Researcher: The starting design is a 91-residue minibinder with this sequence: SSKSKIFIIVILILITIAAAFVNGISPKEAAKKAIKILKKIEKISKDKEEKELLRKFIDKLEEILKSDDPEKGFTDLLKDLAKLIKDLKKD

Its target is an ArsR family DNA-binding transcriptional regulator from Bacillota, or possibly one domain of it: MSGINENRFDIEVIKALSDETRLEILFLIGKNEMNVNEIANNCRVSRPTISHHLQIMKRSGILTSRKEGKEIYYSTNMYKLTSLAESILYFVGW

Computed backbone of the complex, before any changes:
Amino acid sequence: MSGINENRFDIEVIKALSDETRLEILFLIGKNEMNVNEIANNCRVSRPTISHHLQIMKRSGILTSRKEGKEIYYSTNMYKLTSLAESILYFVGW
Amino acid sequence: SSKSKIFIIVILILITIAAAFVNGISPKEAAKKAIKILKKIEKISKDKEEKELLRKFIDKLEEILKSDDPEKGFTDLLKDLAKLIKDLKKD
Repeated sequence: MSGINENRFDIEVIKALSDETRLEILFLIGKNEMNVNEIANNCRVSRPTISHHLQIMKRSGILTSRKEGKEIYYSTNMYKLTSLAESILYFVGW
Repeated sequence: SSKSKIFIIVILILITIAAAFVNGISPKEAAKKAIKILKKIEKISKDKEEKELLRKFIDKLEEILKSDDPEKGFTDLLKDLAKLIKDLKKD
């Protein structure tokens, strides 16, 4: 067993993406950047609810953020997303 | 739309299916959850090629729900996704 968790998957990313709204957020952001208001408007969910989801996704590392003025912009960590996809394919024997 | 946008859609389909499956639920329950999510993504997509790809995999998942061998149906579906991801990643 390694010095980290026994799992070969990034469990924190999997848990962060095991939610309908968070998968919608990931699709909306895609390869772009979006602030909280833009995401909330497209998901038709309250800003506090979107902020909660974004915090979970940021904590997992699947999203990164940067501050520009008073706005926080979120982007997808494409390396983590691709790495998770590859780990899933490897685990299932593909 | 571009190949890179299609690449992210294929990855999202794979992850949606895997996330539904992680909770130790049956293949048919995983298919139901994946269908629900993919239909929402299809509705908000504005790209015809994205919608067609999502519809294709939604239809395959709906076949799994009616199948006598849902595990084989899932295996075939995941094989299709893996092949698409590998082809798109090389570009």

How does the design sit on the target?

Modeller: It has no reliable placement, so there are no contacts to describe. All the structures here, and every judgement of whether an edit strengthens binding, weakens it or leaves it alone, are computed rather than measured. Each mutant is made from the best design so far, the working design, and compared with it.

Researcher: What does S45E, in a binder loop, do?

Modeller: Predicted affinity falls. The edit adds a negative charge, but neither version settles on the target, so contacts cannot explain the drop. The starting design stays.

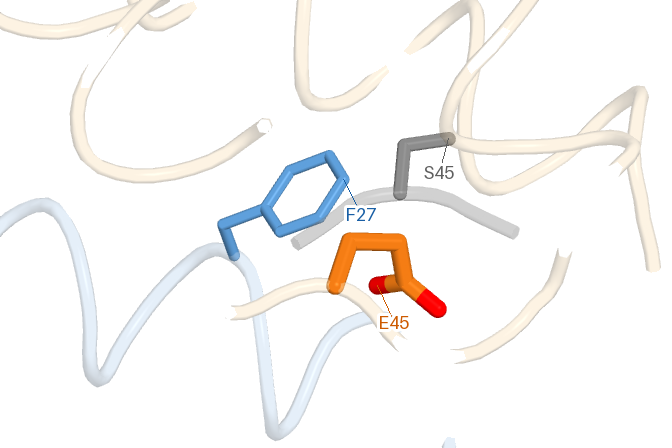
The S45E edit and target F27, with the old side chain gray, the new one orange and the target residue blue. In every panel, a dashed line is a polar contact in that particular model; only those that persist from model to model count as bonds in the text.

Researcher: And K79V with K89L, both in the binder's fourth helix?

Modeller: Predicted affinity is about the same. Trading these lysines for hydrophobic side chains still leaves the binder without a clear placement, and neither edit is kept.

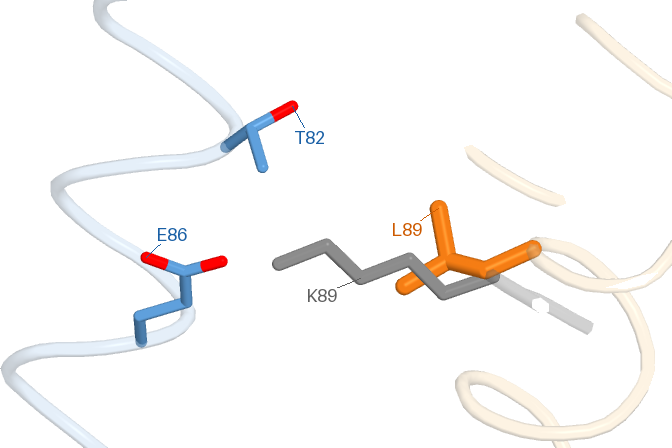
The K89L edit with target T82 and E86.

Researcher: What about I8F and L14V in the first helix?

Modeller: This mutant is expected to be a far stronger binder, and it takes a definite position. Binder F8 lies against target L26, F27, G30, M78 and L81, while binder V14 meets target A85, I88 and L89. Both patches are largely hydrophobic. The ring may fill the first and the compact valine may suit the second, though their contributions cannot be separated here. This becomes the working design.

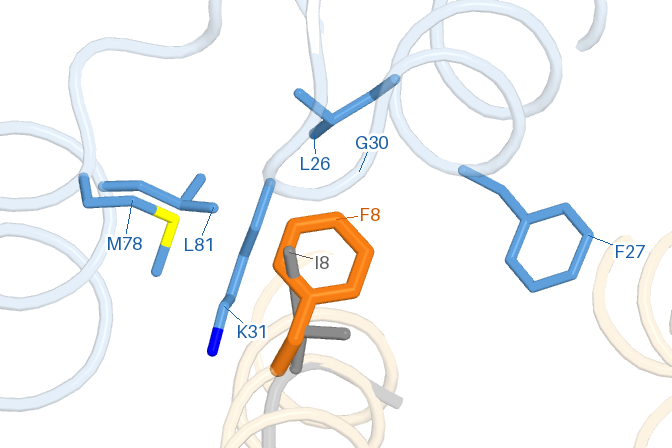
The I8F edit with target L26, F27, G30, K31, M78 and L81.

Researcher: How does I41F, in the second helix, fare?

Modeller: Predicted affinity rises. The isoleucine touches target F27, whereas the phenylalanine reaches target L23 too, so the larger ring probably covers more of this hydrophobic surface. Elsewhere, binder V22 gains target S18, while binder F8, T16 and K40 lose packing against target F27, L23 and E20, respectively. The edit is carried forward.

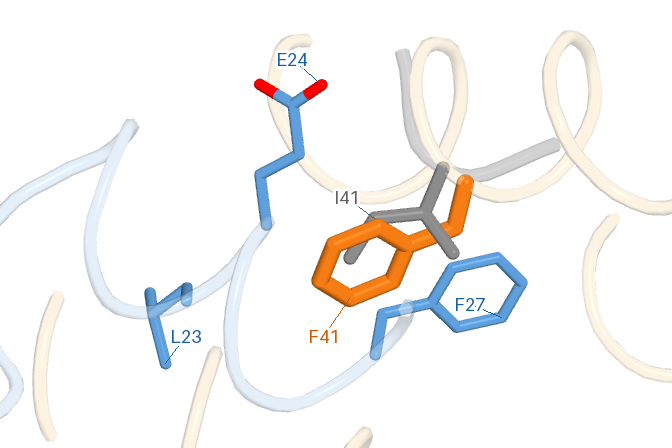
The I41F edit with target L23, E24 and F27.

Researcher: What happens with I15L in the first helix?

Modeller: Predicted affinity falls sharply. Either side chain contacts target L17, L81, L84 and A85, but in the mutant binder F8 loses target L81 and binder V22 loses target S18. Leucine's different branching may shift the helix in this particular design. Binder I15 stays.

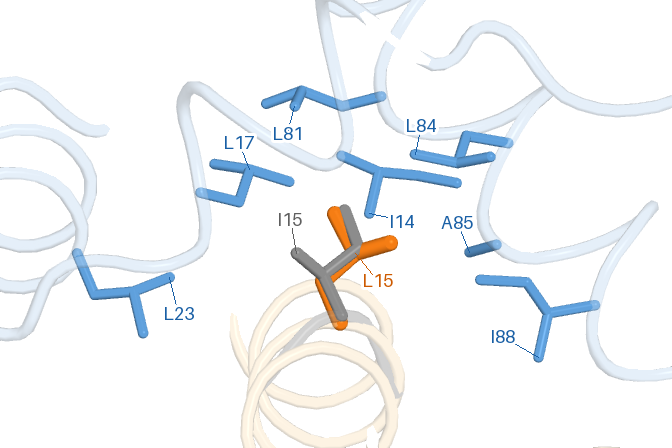
The I15L edit among target residues including L17, L81, L84 and A85.

Researcher: And N23Q, in the loop after that helix?

Modeller: It is expected to be a weaker binder. The asparagine has no consistent target partner. The longer glutamine grazes target S18, while binder V22 loses its contact with that serine, perhaps a poor exchange. The edit is dropped.

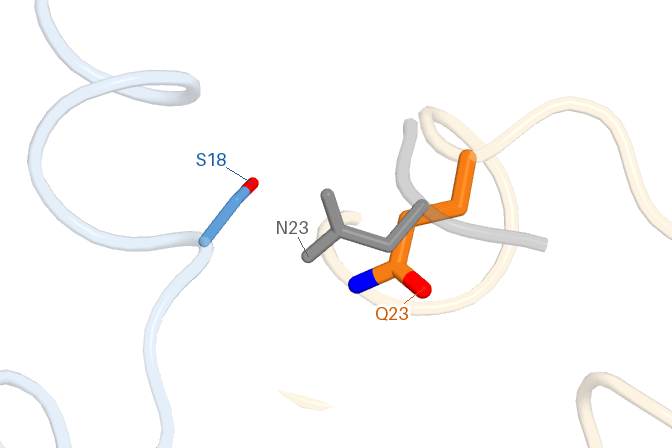
The N23Q edit with target S18.

Researcher: What does F8G do in the first helix?

Modeller: Predicted affinity decreases greatly. Without the ring resting against target L26, G30, K31, M78 and L81, the binder has no dependable placement. That suggests binder F8 is an anchor, although glycine may also loosen the helix. The phenylalanine remains.

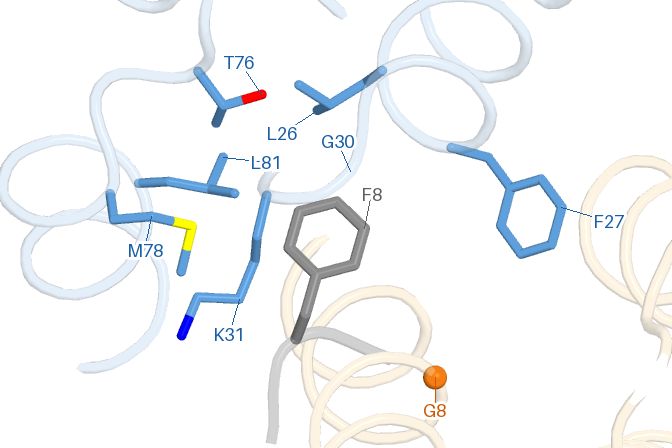
The F8G mutant laid onto the working design's pose, with target residues including L26, G30, K31, M78 and L81.

Researcher: How about K89R in the fourth helix?

Modeller: Predicted affinity is essentially unchanged. Both side chains are positive and form a salt bridge with target E86, so arginine appears to add nothing. The working design keeps lysine.

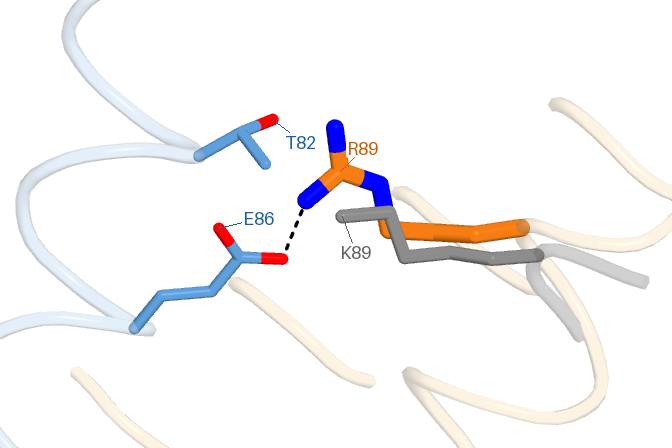
The K89R edit with target T82 and E86.

Researcher: What comes of K5R in the first helix, S26T in a loop and K40S in the second helix?

Modeller: Predicted affinity increases. Binder R5 donates a hydrogen bond to the backbone of target F27, where lysine has no lasting contact. Binder position 26 has no steady partner either way. K40S gives up salt bridges to target E20 and E24, but the serine still nestles against E24 and hydrogen-bonds to it.

Binder F41 also gains target E24, and binder S45 and L54 gain target F27, while binder F7 and V22 lose packing against target T82 and S18, respectively. A closer fit around target F27 may explain the gain, but no single edit can claim it. All three enter the working design.

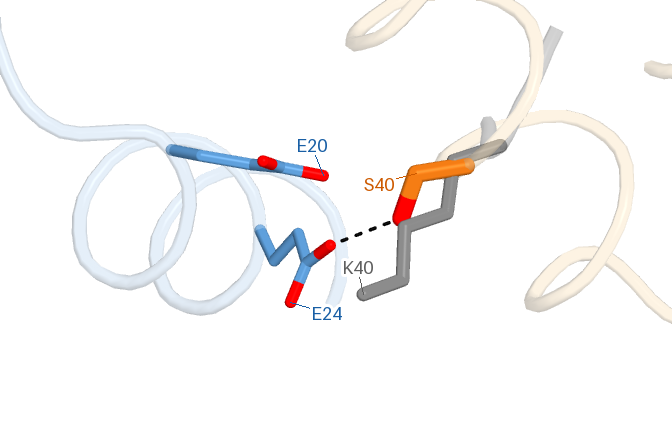
The K40S edit with target E20 and E24.

Researcher: And I9K, K36E and K83L, in the first, second and fourth helices?

Modeller: This is expected to be a much weaker binder, with no settled position. In the working design, binder I9 lies against target F27, binder K36 forms a salt bridge with target E20, and binder K83 has no regular partner. Putting a charge against the ring or facing one glutamate with another could each be costly. None is kept.

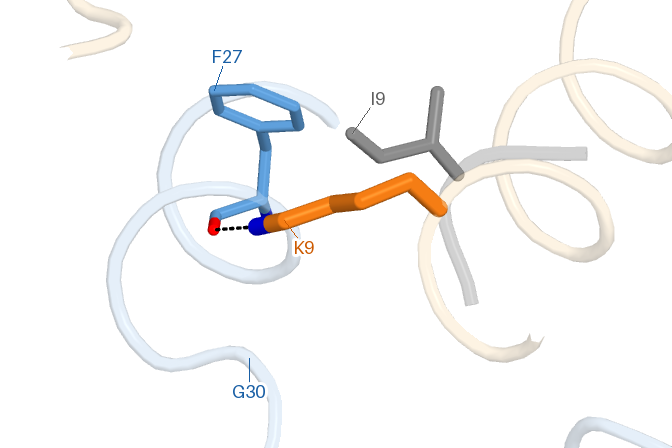
The I9K edit with target F27 and G30.

Researcher: What about E50R in the third helix with I85G in the fourth?

Modeller: Predicted affinity falls steeply, and the placement becomes uncertain. Binder E50 and I85 only brush target F27 and L89, respectively, so their contacts explain little. Glycine might destabilize the binder's own fold. The working design stands.

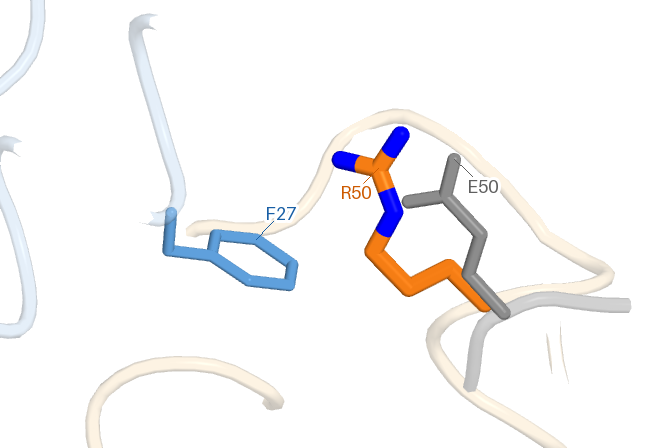
The E50R edit, with the mutant laid onto the working design's pose, and target F27.

Researcher: How does K89R behave in the present working design?

Modeller: Again, predicted affinity holds about level. The salt bridge to target E86 survives, and binder K79 loses its packing against target W94 at no evident cost. Lysine stays.

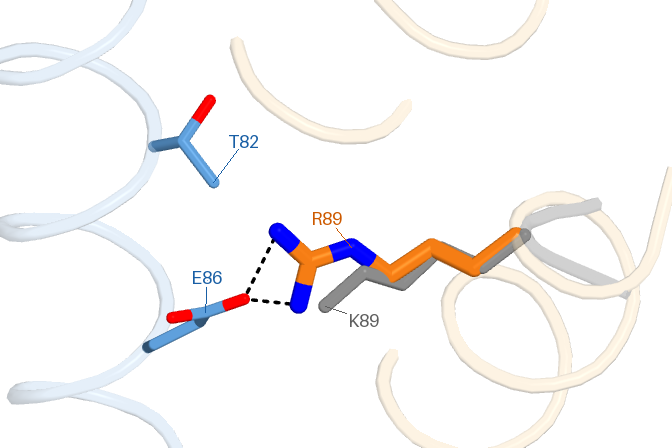
The K89R edit alongside target T82 and E86.

Researcher: What do R5L and F7I in the first helix do, together with K36R in the second?

Modeller: There is a large decrease in predicted affinity, and no reliable pose remains. Leucine cannot make the side-chain hydrogen bond that binder R5 offers the backbone of target F27. Binder F7 only skims target T82, and K36R preserves the charge that pairs with target E20, but their changes in shape could matter too. All three are discarded.

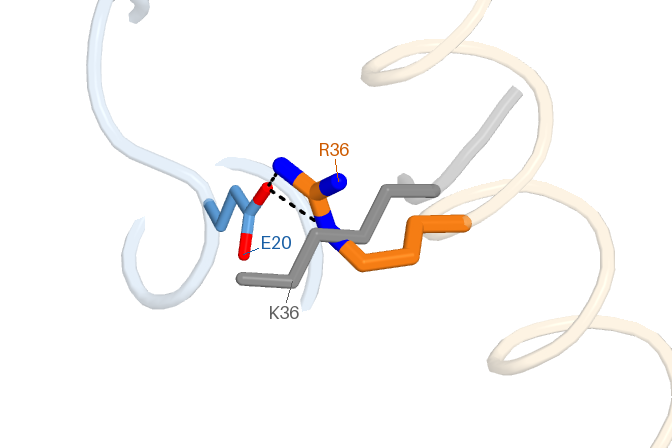
The K36R edit with target E20.

Researcher: And S4D, A18G and V22A, all in the first helix?

Modeller: Predicted affinity barely moves. At binder position 4, a hydrogen bond to target K31 becomes a salt bridge. A18G reduces packing against target I88 to a light touch, and V22A keeps a faint contact with target S18 but loses one with target I14. Binder F7 and F8 pick up target T82 and T76, respectively. Gains and losses may cancel, and the edits are not adopted.

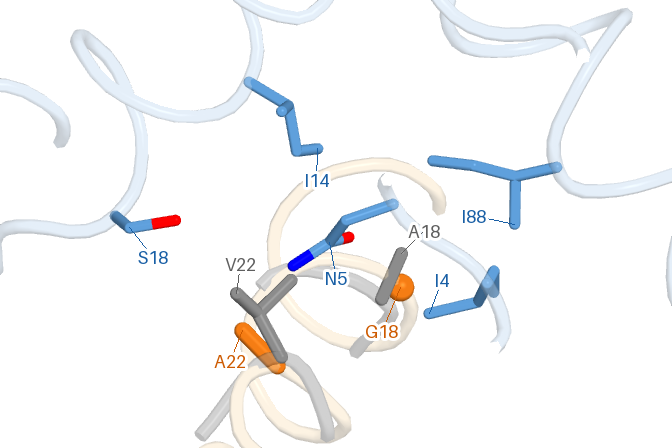
The A18G and V22A edits with target residues including I14, S18 and I88.

Researcher: How about A18V in the first helix with I37L in the second?

Modeller: The mutant is expected to be a far weaker binder. Binder position 18 still meets target I88, and position 37 still meets target E20 and L23. However, binder I11 and S40 lose packing against target T82 and E24, respectively, while binder F8 gains target F27. Altered bulk or branching may disturb the fit, though the contacts hardly explain so large a drop. Neither is kept.

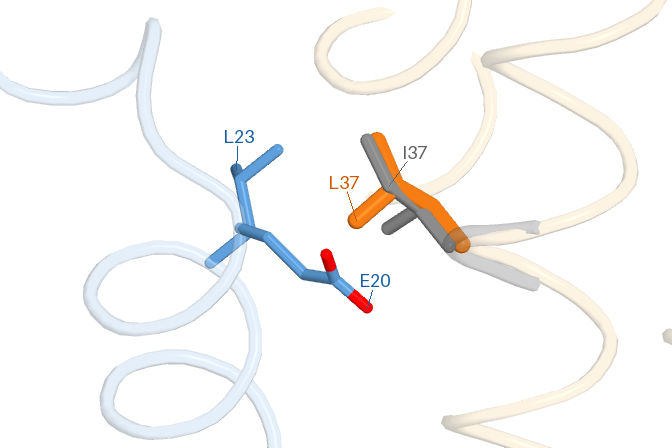
The I37L edit with target E20 and L23.

Researcher: What does I15L do now that K5R, S26T and K40S are present?

Modeller: Predicted affinity stays about the same. Leucine again contacts target L17, L81, L84 and A85. Binder F8 loses target L81 and binder V14 loses target I88, but binder F7 gains target T82 and binder A19 gains target L17. Binder S4 trades its hydrogen bond to target K31 for packing. The new contacts may compensate, suggesting that leucine's cost depends on the surrounding sequence. Isoleucine is retained.

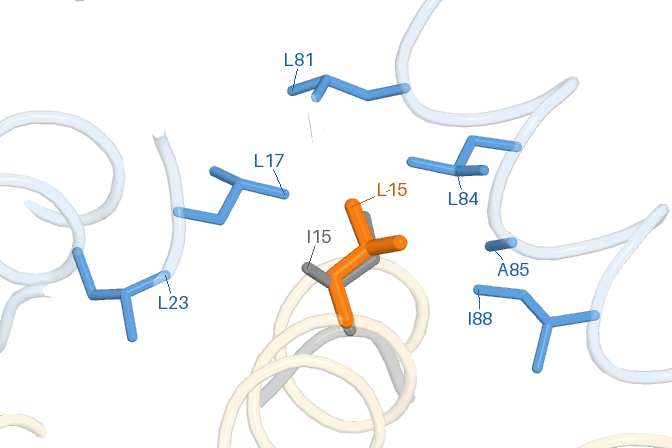
The I15L edit with target L17, L23, L81, L84, A85 and I88.

Researcher: And R5T and I15K in the first helix, with F41L in the second?

Modeller: Predicted affinity decreases sharply, and the binder has no clear placement. The edits remove the arginine that bonds to the backbone of target F27, put a charge where isoleucine meets target L17, L81, L84 and A85, and take away the ring lying against target L23, E24 and F27. Any of these could contribute. The working design is unchanged.

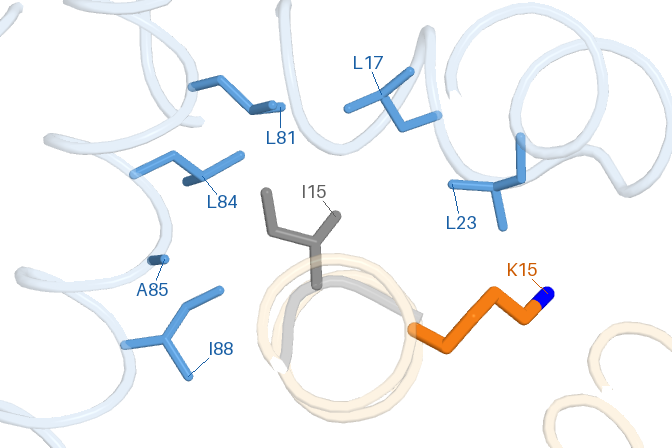
The I15K edit, with the mutant laid onto the working design's pose, and target residues including L17, L81, L84 and A85.

Researcher: What about I9V and A19F in the first helix, with I44V in the second?

Modeller: Predicted affinity falls. Binder position 9 keeps target F27, A19F extends from target S18 to D19 and L23 as well, and I44V keeps target F27 while exchanging E24 for L28. Binder F8 gains target F27, but binder I11 loses target T82, and binder S40 loses both its hydrogen bond and its packing with target E24. Those losses may outweigh the added contacts. These edits are left out.

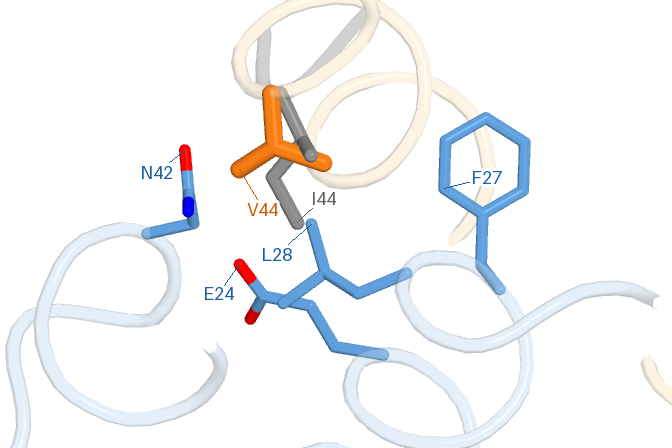
The I44V edit with target E24, F27, L28 and N42.

Researcher: Which design is best overall?

Modeller: The one carrying K5R, I8F, L14V, S26T, K40S and I41F. It has a confidently modelled interface and is expected to be a far stronger binder than the start. Its sequence is: SSKSRIFFIVILIVITIAAAFVNGITPKEAAKKAIKILKSFEKISKDKEEKELLRKFIDKLEEILKSDDPEKGFTDLLKDLAKLIKDLKKD

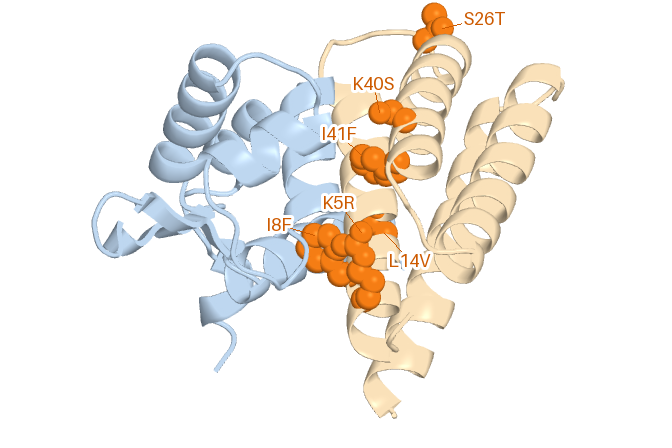
The whole final complex, with the target pale blue, the binder pale orange and the side chains that differ from the start as orange spheres.

Researcher: So what does this target want from a binder?

Modeller: The predictions favor a hydrophobic face on the first helix. That means an aromatic ring at binder position 8 against target L26, M78 and L81, and aliphatic side chains at binder positions 11, 14 and 15 along the target helix running through L81, A85 and L89. They also favor phenylalanine over isoleucine at binder position 41, where it joins binder I9, L12 and I44 around target F27. In the fourth helix, binder L78, K79, A82 and K86 cover target L89, V92 and W94.

Around that core, the favored design offers matching polar groups: binder R5 to the backbone of target F27, binder S4 and S40 to target K31 and E24, and positive charges at binder positions 36 and 89 to target E20 and E86. Their individual worth is less certain, though lysine and arginine serve equally at 89.

The predictions argue against removing the ring at binder position 8. From combined edits only, they also caution against charges at binder positions 9 and 15, an acid facing target E20, and losing binder R5. Even swapping isoleucine for leucine needs care, since I15L keeps the same partners yet sharply lowers predicted affinity in one design and leaves it level in another.